A leucine on a loop of the target, a WYL domain-containing protein, offered a hydrophobic foothold in a site that also held several acidic and polar side chains. A helical minibinder of 93 residues was varied against this site. All structures and outcomes were computed rather than measured, so every effect on binding should be read as a prediction.

Target sequence: MPTHDVTRVIESAVGERQVLRVTYAALDGTTATIEVEPLAIRFNKSKHRVLWVWSRRHGHVEELLWDGIEGAVPTGENFAPRPWIEPES

Starting binder sequence: SERERLRRQLKRIERILERLIKEVERVPSDKLREFVKREIERLKKEPGVNEALRKGMNNVLRIVKEEPDVERARHRVIRQLRMILDHARKLLN

Structure prediction before any mutation:
Amino acid sequence: MPTHDVTRVIESAVGERQVLRVTYAALDGTTATIEVEPLAIRFNKSKHRVLWVWSRRHGHVEELLWDGIEGAVPTGENFAPRPWIEPES
Amino acid sequence: SERERLRRQLKRIERILERLIKEVERVPSDKLREFVKREIERLKKEPGVNEALRKGMNNVLRIVKEEPDVERARHRVIRQLRMILDHARKLLN
Repeated sequence: MPTHDVTRVIESAVGERQVLRVTYAALDGTTATIEVEPLAIRFNKSKHRVLWVWSRRHGHVEELLWDGIEGAVPTGENFAPRPWIEPES
Repeated sequence: SERERLRRQLKRIERILERLIKEVERVPSDKLREFVKREIERLKKEPGVNEALRKGMNNVLRIVKEEPDVERARHRVIRQLRMILDHARKLLN
């Protein structure tokens, strides 16, 4: 669960299109740092909060479960708006 | 069919996870670790548990074993169960 400070960083990055380095917990308990373009904060069909991102490593839109986010730091880079269609979840 | 069987198995797993999340929220602190260990070991034996789900369940067991603060363990278990639940729901779709 991200802290209040981490939440504010993510909300600002979505609004200002800041590239983030996110610390994210995988299902197996391992932790990874990933570089993403944060697109939107939403609730999925399971009523779980999610962060929709463009993954720079994978080159597509991905859903990060909010509860799995352990940290977020702006990289100092901004990204251009991109057209995307929120995938059905 | 095999597809229908797997779907029924995953729906049962989904229901168990939903109940477990509610129960973990309410279990007394002095009973939390034993309750979680018992229920997760039982859940791991359910038909339809694939490798990804099993790894997620093993991480729940690691949390209760290694996290010294019982209330932090409770919160981390609930968070992990929600991640497992979301994964199971994606398999149903």

The starting binder engaged the target mainly through helix 4, which lay against that leucine, Leu27, and against target residues Asn44, Ser46, His48, Glu63, Leu65 and Asp67. Binder helix 3 touched target Asp28. Each variant was made from the best design so far and compared with it.

## Variant 1: R79H

Binder Arg79, in helix 4, rested against target Asp67. With R79H, the binder was predicted to bind less avidly, and the starting design was retained. The histidine could not be placed reliably, so contacts did not explain the loss.

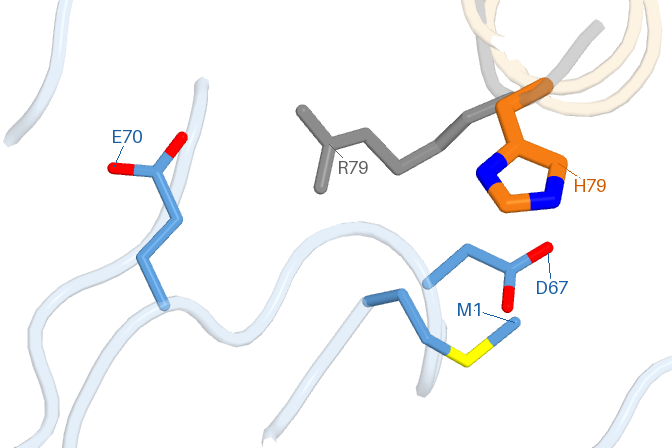
R79H near target Met1, Asp67 and Glu70, with the old side chain in gray, the new one in orange and target residues in blue. Throughout, dashed lines are the polar contacts of just the one model drawn; the text counts only contacts that most of the models share.

## Variant 2: D86S

Binder Asp86, in helix 4, hydrogen-bonded to target Asn44 and touched Leu65, but sat near the like charge of Glu63. With D86S, the computed affinity stayed about where it was, and the mutation was not kept. No dependable pose emerged, though relief of repulsion may have offset the loss of aspartate's contacts.

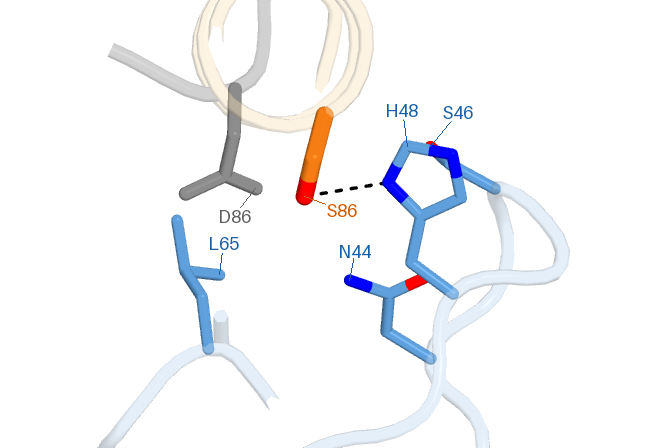
D86S beside target Asn44, Ser46, His48 and Leu65.

## Variant 3: R82K

Binder Arg82, in helix 4, formed a salt bridge with target Asp67 and lay against His48. After R82K, the binder showed approximate parity in predicted affinity with the starting design, which stayed in place. The lysine's position was uncertain, but its positive charge plausibly served as well beside the aspartate.

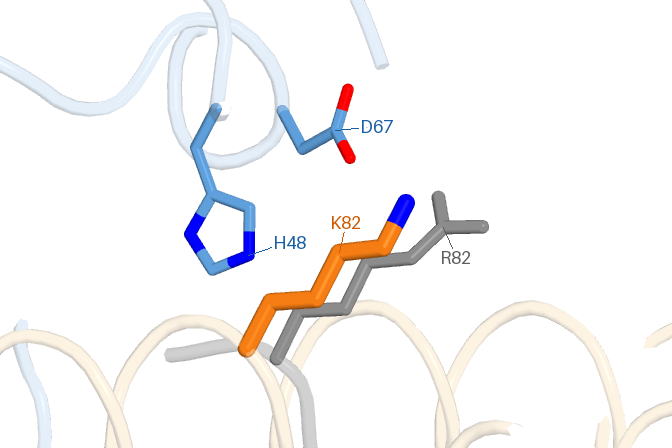
R82K with target His48 and Asp67.

## Variant 4: R89E

Binder Arg89, late in helix 4, touched target Ser46 and hydrogen-bonded to it. R89E was roughly neutral for modeled binding and was not adopted. The glutamate's contacts were unresolved, but tolerance of a charge reversal suggested that the arginine's positive charge contributed little.

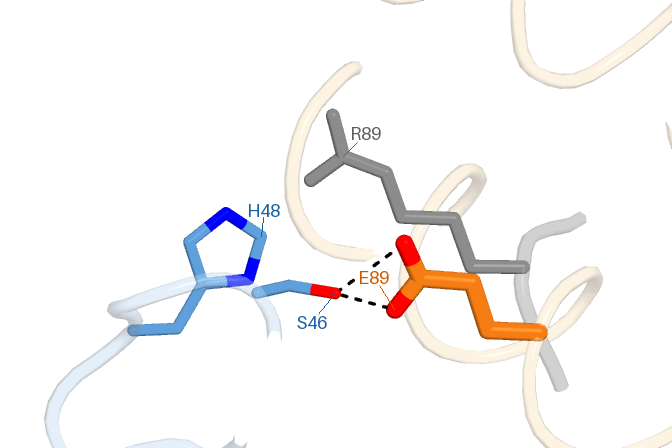
R89E near target Ser46 and His48.

## Variant 5: Q80M, R89Q and K90R

In binder helix 4, Gln80 hydrogen-bonded to the backbone of target Leu27, Arg89 bonded to target Ser46, and Lys90 only grazed target Glu63. Against the starting design, the variant combining Q80M, R89Q and K90R won on predicted affinity and became the best design so far.

Met80 packed against target Leu27, Gln89 touched target Ser46 and hydrogen-bonded to His48, and Arg90 formed a salt bridge with target Glu63. Elsewhere, binder Arg79 gained a bond to the backbone of target Ile69, binder Arg82 and Met83 settled against target Asp67, and binder Asp86 no longer crowded target Glu63. Contacts from binder Asn59 to target Asp28 and from binder Arg82 to target His48 disappeared. Each new side chain appeared to suit its partner, but this variant could not apportion the credit.

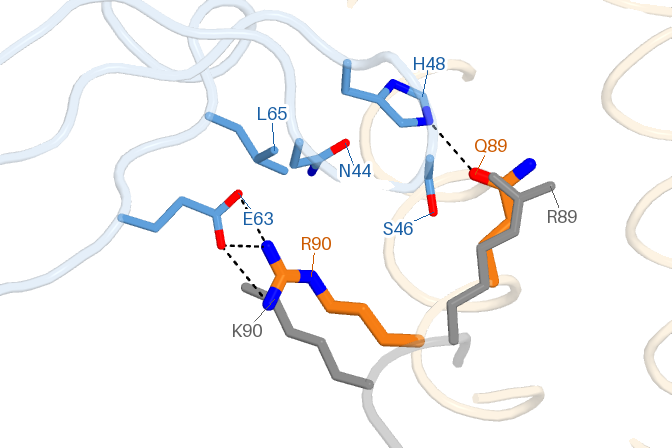
R89Q and K90R among target Asn44, Ser46, His48, Glu63 and Leu65.

## Variant 6: Q89R

Binder Gln89 touched target Ser46 and hydrogen-bonded to His48. With Q89R, which restored the original residue, the binder was expected to bind far less avidly, so glutamine stayed. Although the arginine had no reliable placement, this single reversion indicated that Gln89 mattered, perhaps because its shorter, neutral amide fitted beside His48.

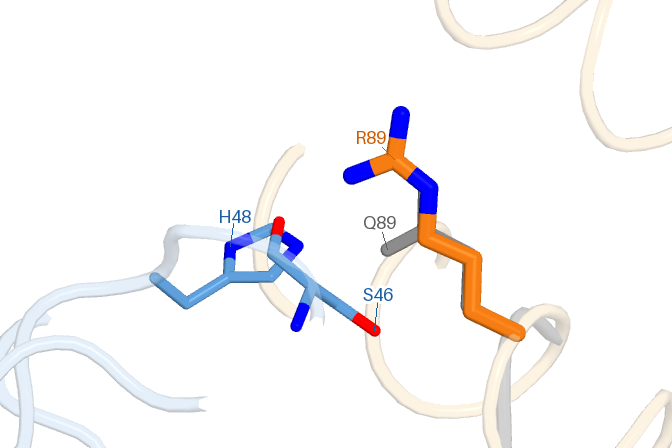
Q89R, overlaid on the earlier design's pose, with target Ser46 and His48.

## Variant 7: A52V

Binder Ala52, in helix 3, scarcely reached target Leu27. With A52V, the predicted affinity rose, and the mutation was carried forward. Val52 packed against the leucine, and its extra methyl groups probably filled space that alanine had left open, burying more nonpolar surface.

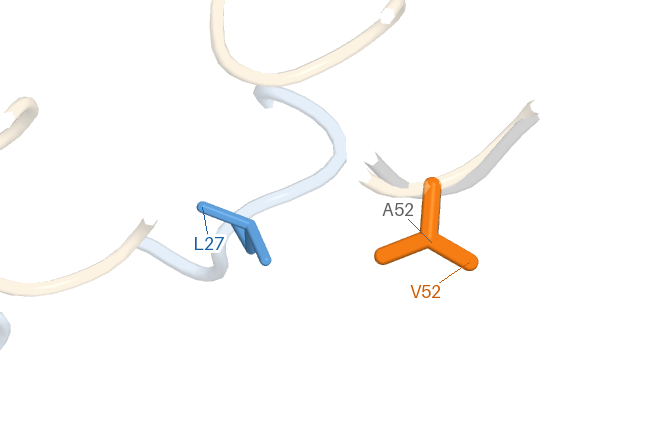
A52V beside target Leu27.

## Variant 8: K55R, R79Y and D86H

In the best design so far, Lys55 of helix 3 lay against target Asp28. Binder Arg79 touched target Met1 and Asp67 and bonded to the latter's backbone, while binder Asp86 bonded to target Asn44 and touched His48 and Leu65. After K55R, R79Y and D86H, the binder showed a large loss in computed affinity, and the variant was discarded. No trustworthy pose was obtained, and the loss could not be assigned to any one mutation.

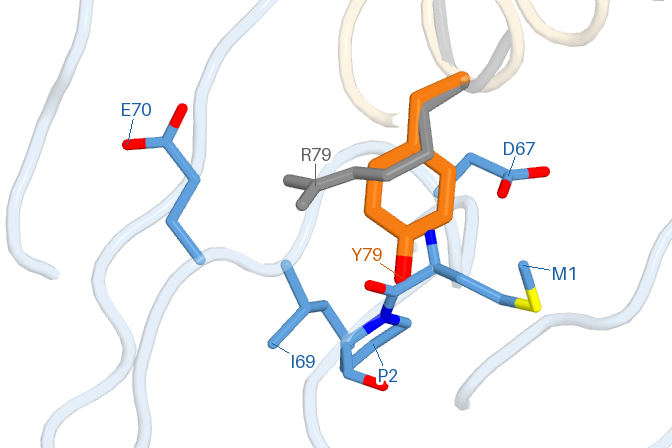
R79Y, overlaid on the earlier design's pose, with target Met1, Pro2, Asp67, Ile69 and Glu70.

## Variant 9: R79T

Binder Arg79, which contacted target Met1 and Asp67, was next replaced alone. R79T was predicted to be strongly unfavorable for binding and was dropped. The new contacts were uncertain. Threonine branches close to the backbone and, like the histidine tried earlier, favors a helix less than arginine does, which may have unsettled helix 4.

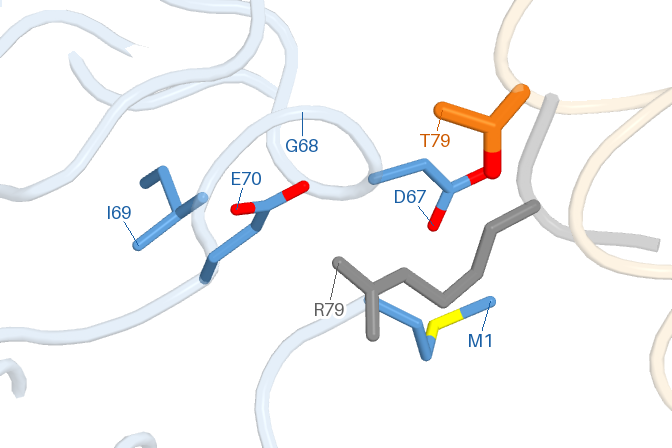
R79T near target Met1, Asp67, Gly68, Ile69 and Glu70.

## Variant 10: R62F

Binder Arg62, in helix 3, made only glancing contact with target Gly29. Against the best design so far, the R62F variant lost heavily on predicted affinity and was set aside. The phenylalanine could not be located with confidence, and so faint an original contact did not explain the loss. An aromatic ring may have been a poor match for this edge of the interface.

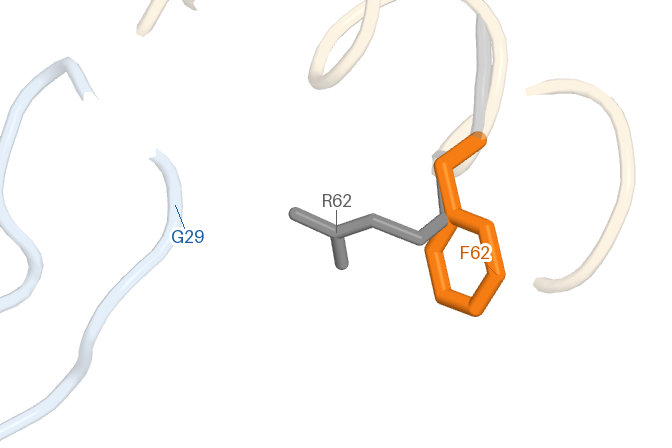
R62F, overlaid on the earlier design's pose, with target Gly29.

## Variant 11: D86H

Binder Asp86 hydrogen-bonded to target Asn44 and lay against His48 and Leu65. With D86H alone, the modeled binder bound far less avidly, and aspartate was retained.

His86 bonded to target Glu63 and touched both it and Leu65, but no longer engaged Asn44 or His48. Elsewhere, binder Asn59 and Arg62 gained contacts with target Asp28, and binder Arg79 left target Met1 while forming a salt bridge with Glu70. Binder Arg82 and Met83 lost their packing against target Asp67. The bulkier ring probably shifted the helix, and the new polar contacts apparently did not compensate.

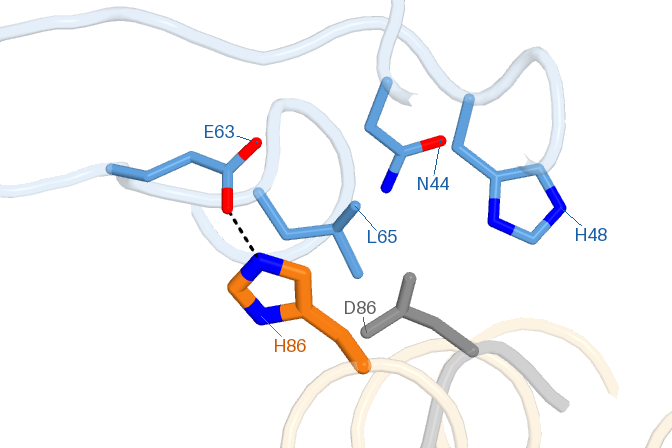
D86H among target Asn44, His48, Glu63 and Leu65.

## Variant 12: E66R, M80Q and R90K

Binder Glu66, in helix 3, had no persistent target contact, whereas Met80 touched target Leu27 and Arg90 paired with target Glu63. With E66R, M80Q and R90K, the computed affinity was essentially unchanged, and none was adopted.

Arg66 likewise found no steady partner, Gln80 bonded to the backbone of target Leu27, and Lys90 kept the salt bridge. Binder Asn59 and Arg62 gained contacts with target Asp28, but binder Ile84 lost target Leu27 and binder Asp86 again approached target Glu63. Unless opposing effects canceled, the tolerated reversions at positions 80 and 90 pointed to Gln89 as the main source of the gain in variant 5.

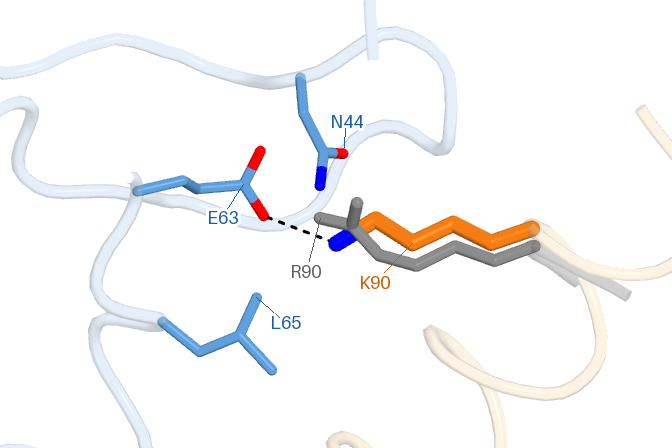
R90K with target Asn44, Glu63 and Leu65.

## Variant 13: L85Q

Binder Leu85, in helix 4, leaned on target His48. After L85Q, the binder showed a steep loss in predicted affinity, so leucine remained. The pose was unreliable, but a polar amide may have been a poor substitute for nonpolar packing against the histidine.

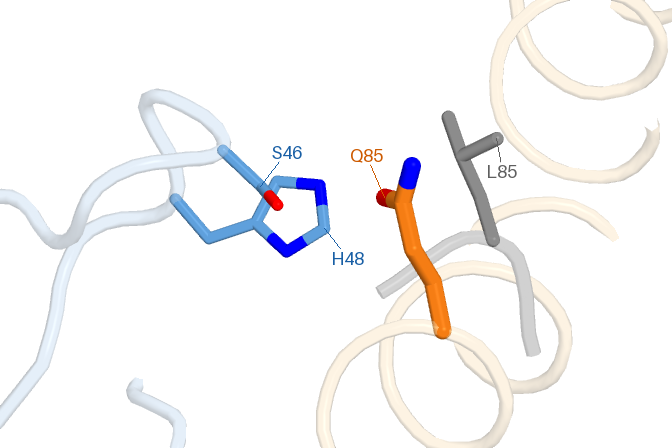
L85Q near target Ser46 and His48.

## Variant 14: Q89H

Binder Gln89 by now hydrogen-bonded to both Ser46 and His48 of the target. Q89H was highly unfavorable for modeled binding and was rejected. The new contacts could not be established. Histidine can form hydrogen bonds, but its rigid ring probably could not reproduce the reach and geometry of glutamine.

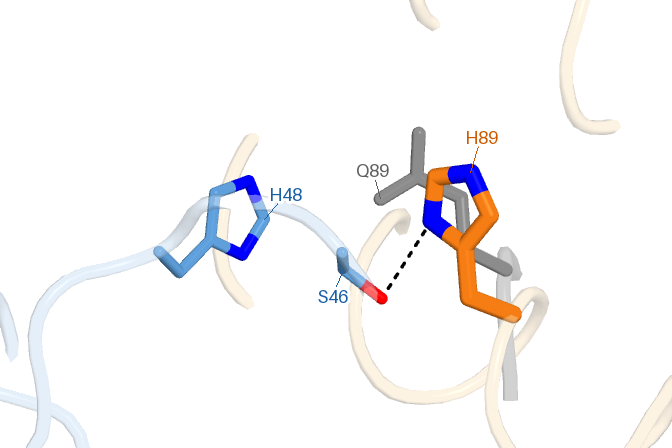
Q89H beside target Ser46 and His48.

## Variant 15: D30N, D86S and Q89R

Binder Asp30, in a loop, had no lasting target contact. Binder Asp86 engaged target Asn44, His48 and Leu65, and binder Gln89 bonded to target Ser46 and His48. The variant with D30N, D86S and Q89R lost by a wide margin on predicted affinity, leaving the best design so far unchanged. Its pose was uncertain. Q89R, already damaging alone, may have sufficed, although D86S had been shown to be neutral only in the starting design.

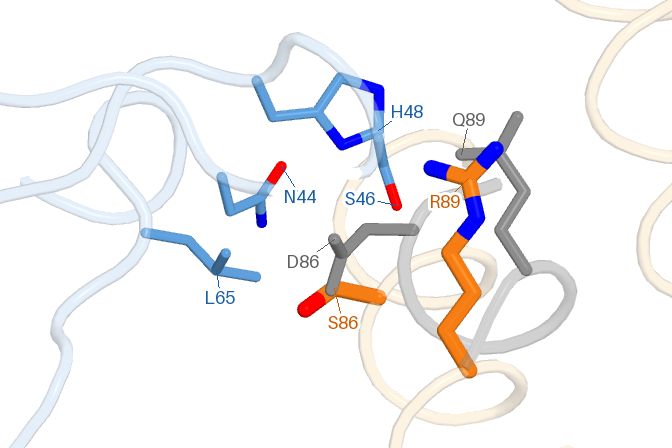
D86S and Q89R with target Asn44, Ser46, His48 and Leu65.

## Variant 16: R79A

Binder Arg79 still touched target Met1 and Asp67 and bonded to the Asp67 backbone. With R79A, the binder was predicted to bind more avidly, and this became the best design so far. Ala79 kept only the packing against Asp67, so the arginine's other contacts were apparently dispensable. Alanine is compact and strongly favors helices, which may explain why it helped where histidine and threonine had hurt.

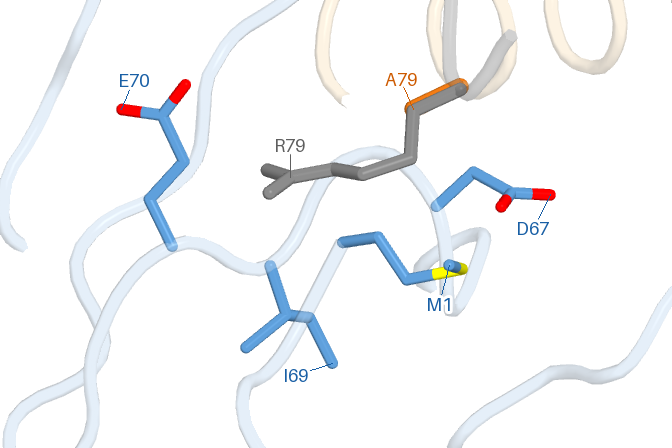
R79A near target Met1, Asp67, Ile69 and Glu70.

## Variant 17: R76Y, R82L and Q89E

In binder helix 4, Arg76 had no stable target contact, Arg82 formed a salt bridge with target Asp67, and Gln89 bonded to target Ser46 and His48. With R76Y, R82L and Q89E, the computed affinity fell sharply, and the variant was not kept. No reliable pose was found. Leucine could not supply the salt bridge and glutamate lacked glutamine's hydrogen-bond donor, but neither possible cause was isolated.

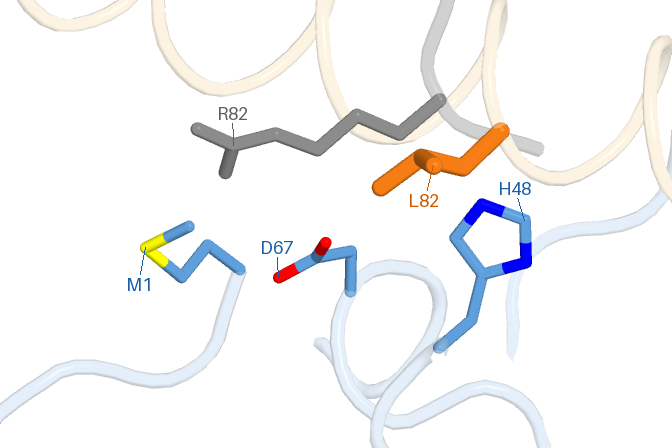
R82L with target Met1, His48 and Asp67.

## The final design and the target's preferences

The best design overall was variant 16, which carried A52V, R79A, Q80M, R89Q and K90R. It was predicted to bind far better than the starting design, and its interface was modeled with confidence.

Final binder sequence: SERERLRRQLKRIERILERLIKEVERVPSDKLREFVKREIERLKKEPGVNEVLRKGMNNVLRIVKEEPDVERARHRVIAMLRMILDHAQRLLN

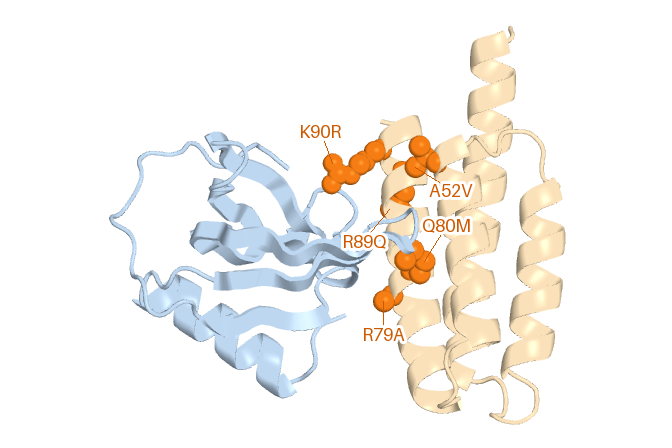
The whole final complex, with the target in pale blue, the binder in pale orange and side chains that differ from the start as orange spheres.

The predictions favored a binder that surrounded target Leu27 with mostly nonpolar side chains, here Val52, Met80, Met83, Ile84 and His87. Valine outperformed alanine at position 52, while position 80 appeared to accept glutamine too. Binder Met83, never mutated, also reached target Ala26, Leu65, Asp67 and Gly68.

At target Asn44, Ser46 and His48, the predictions favored glutamine at binder position 89, leucine at 85 and a small polar residue such as aspartate at 86. Target Asp67 and Glu63 were matched by positive charges at binder positions 82 and 90, where lysine seemed an acceptable alternative to arginine. Position 79 did best with a small, helix-favoring alanine.

The substitutions to avoid, by these predictions, were histidine or threonine at binder position 79, glutamine at 85, histidine at 86, arginine or histidine at 89, and phenylalanine in place of Arg62.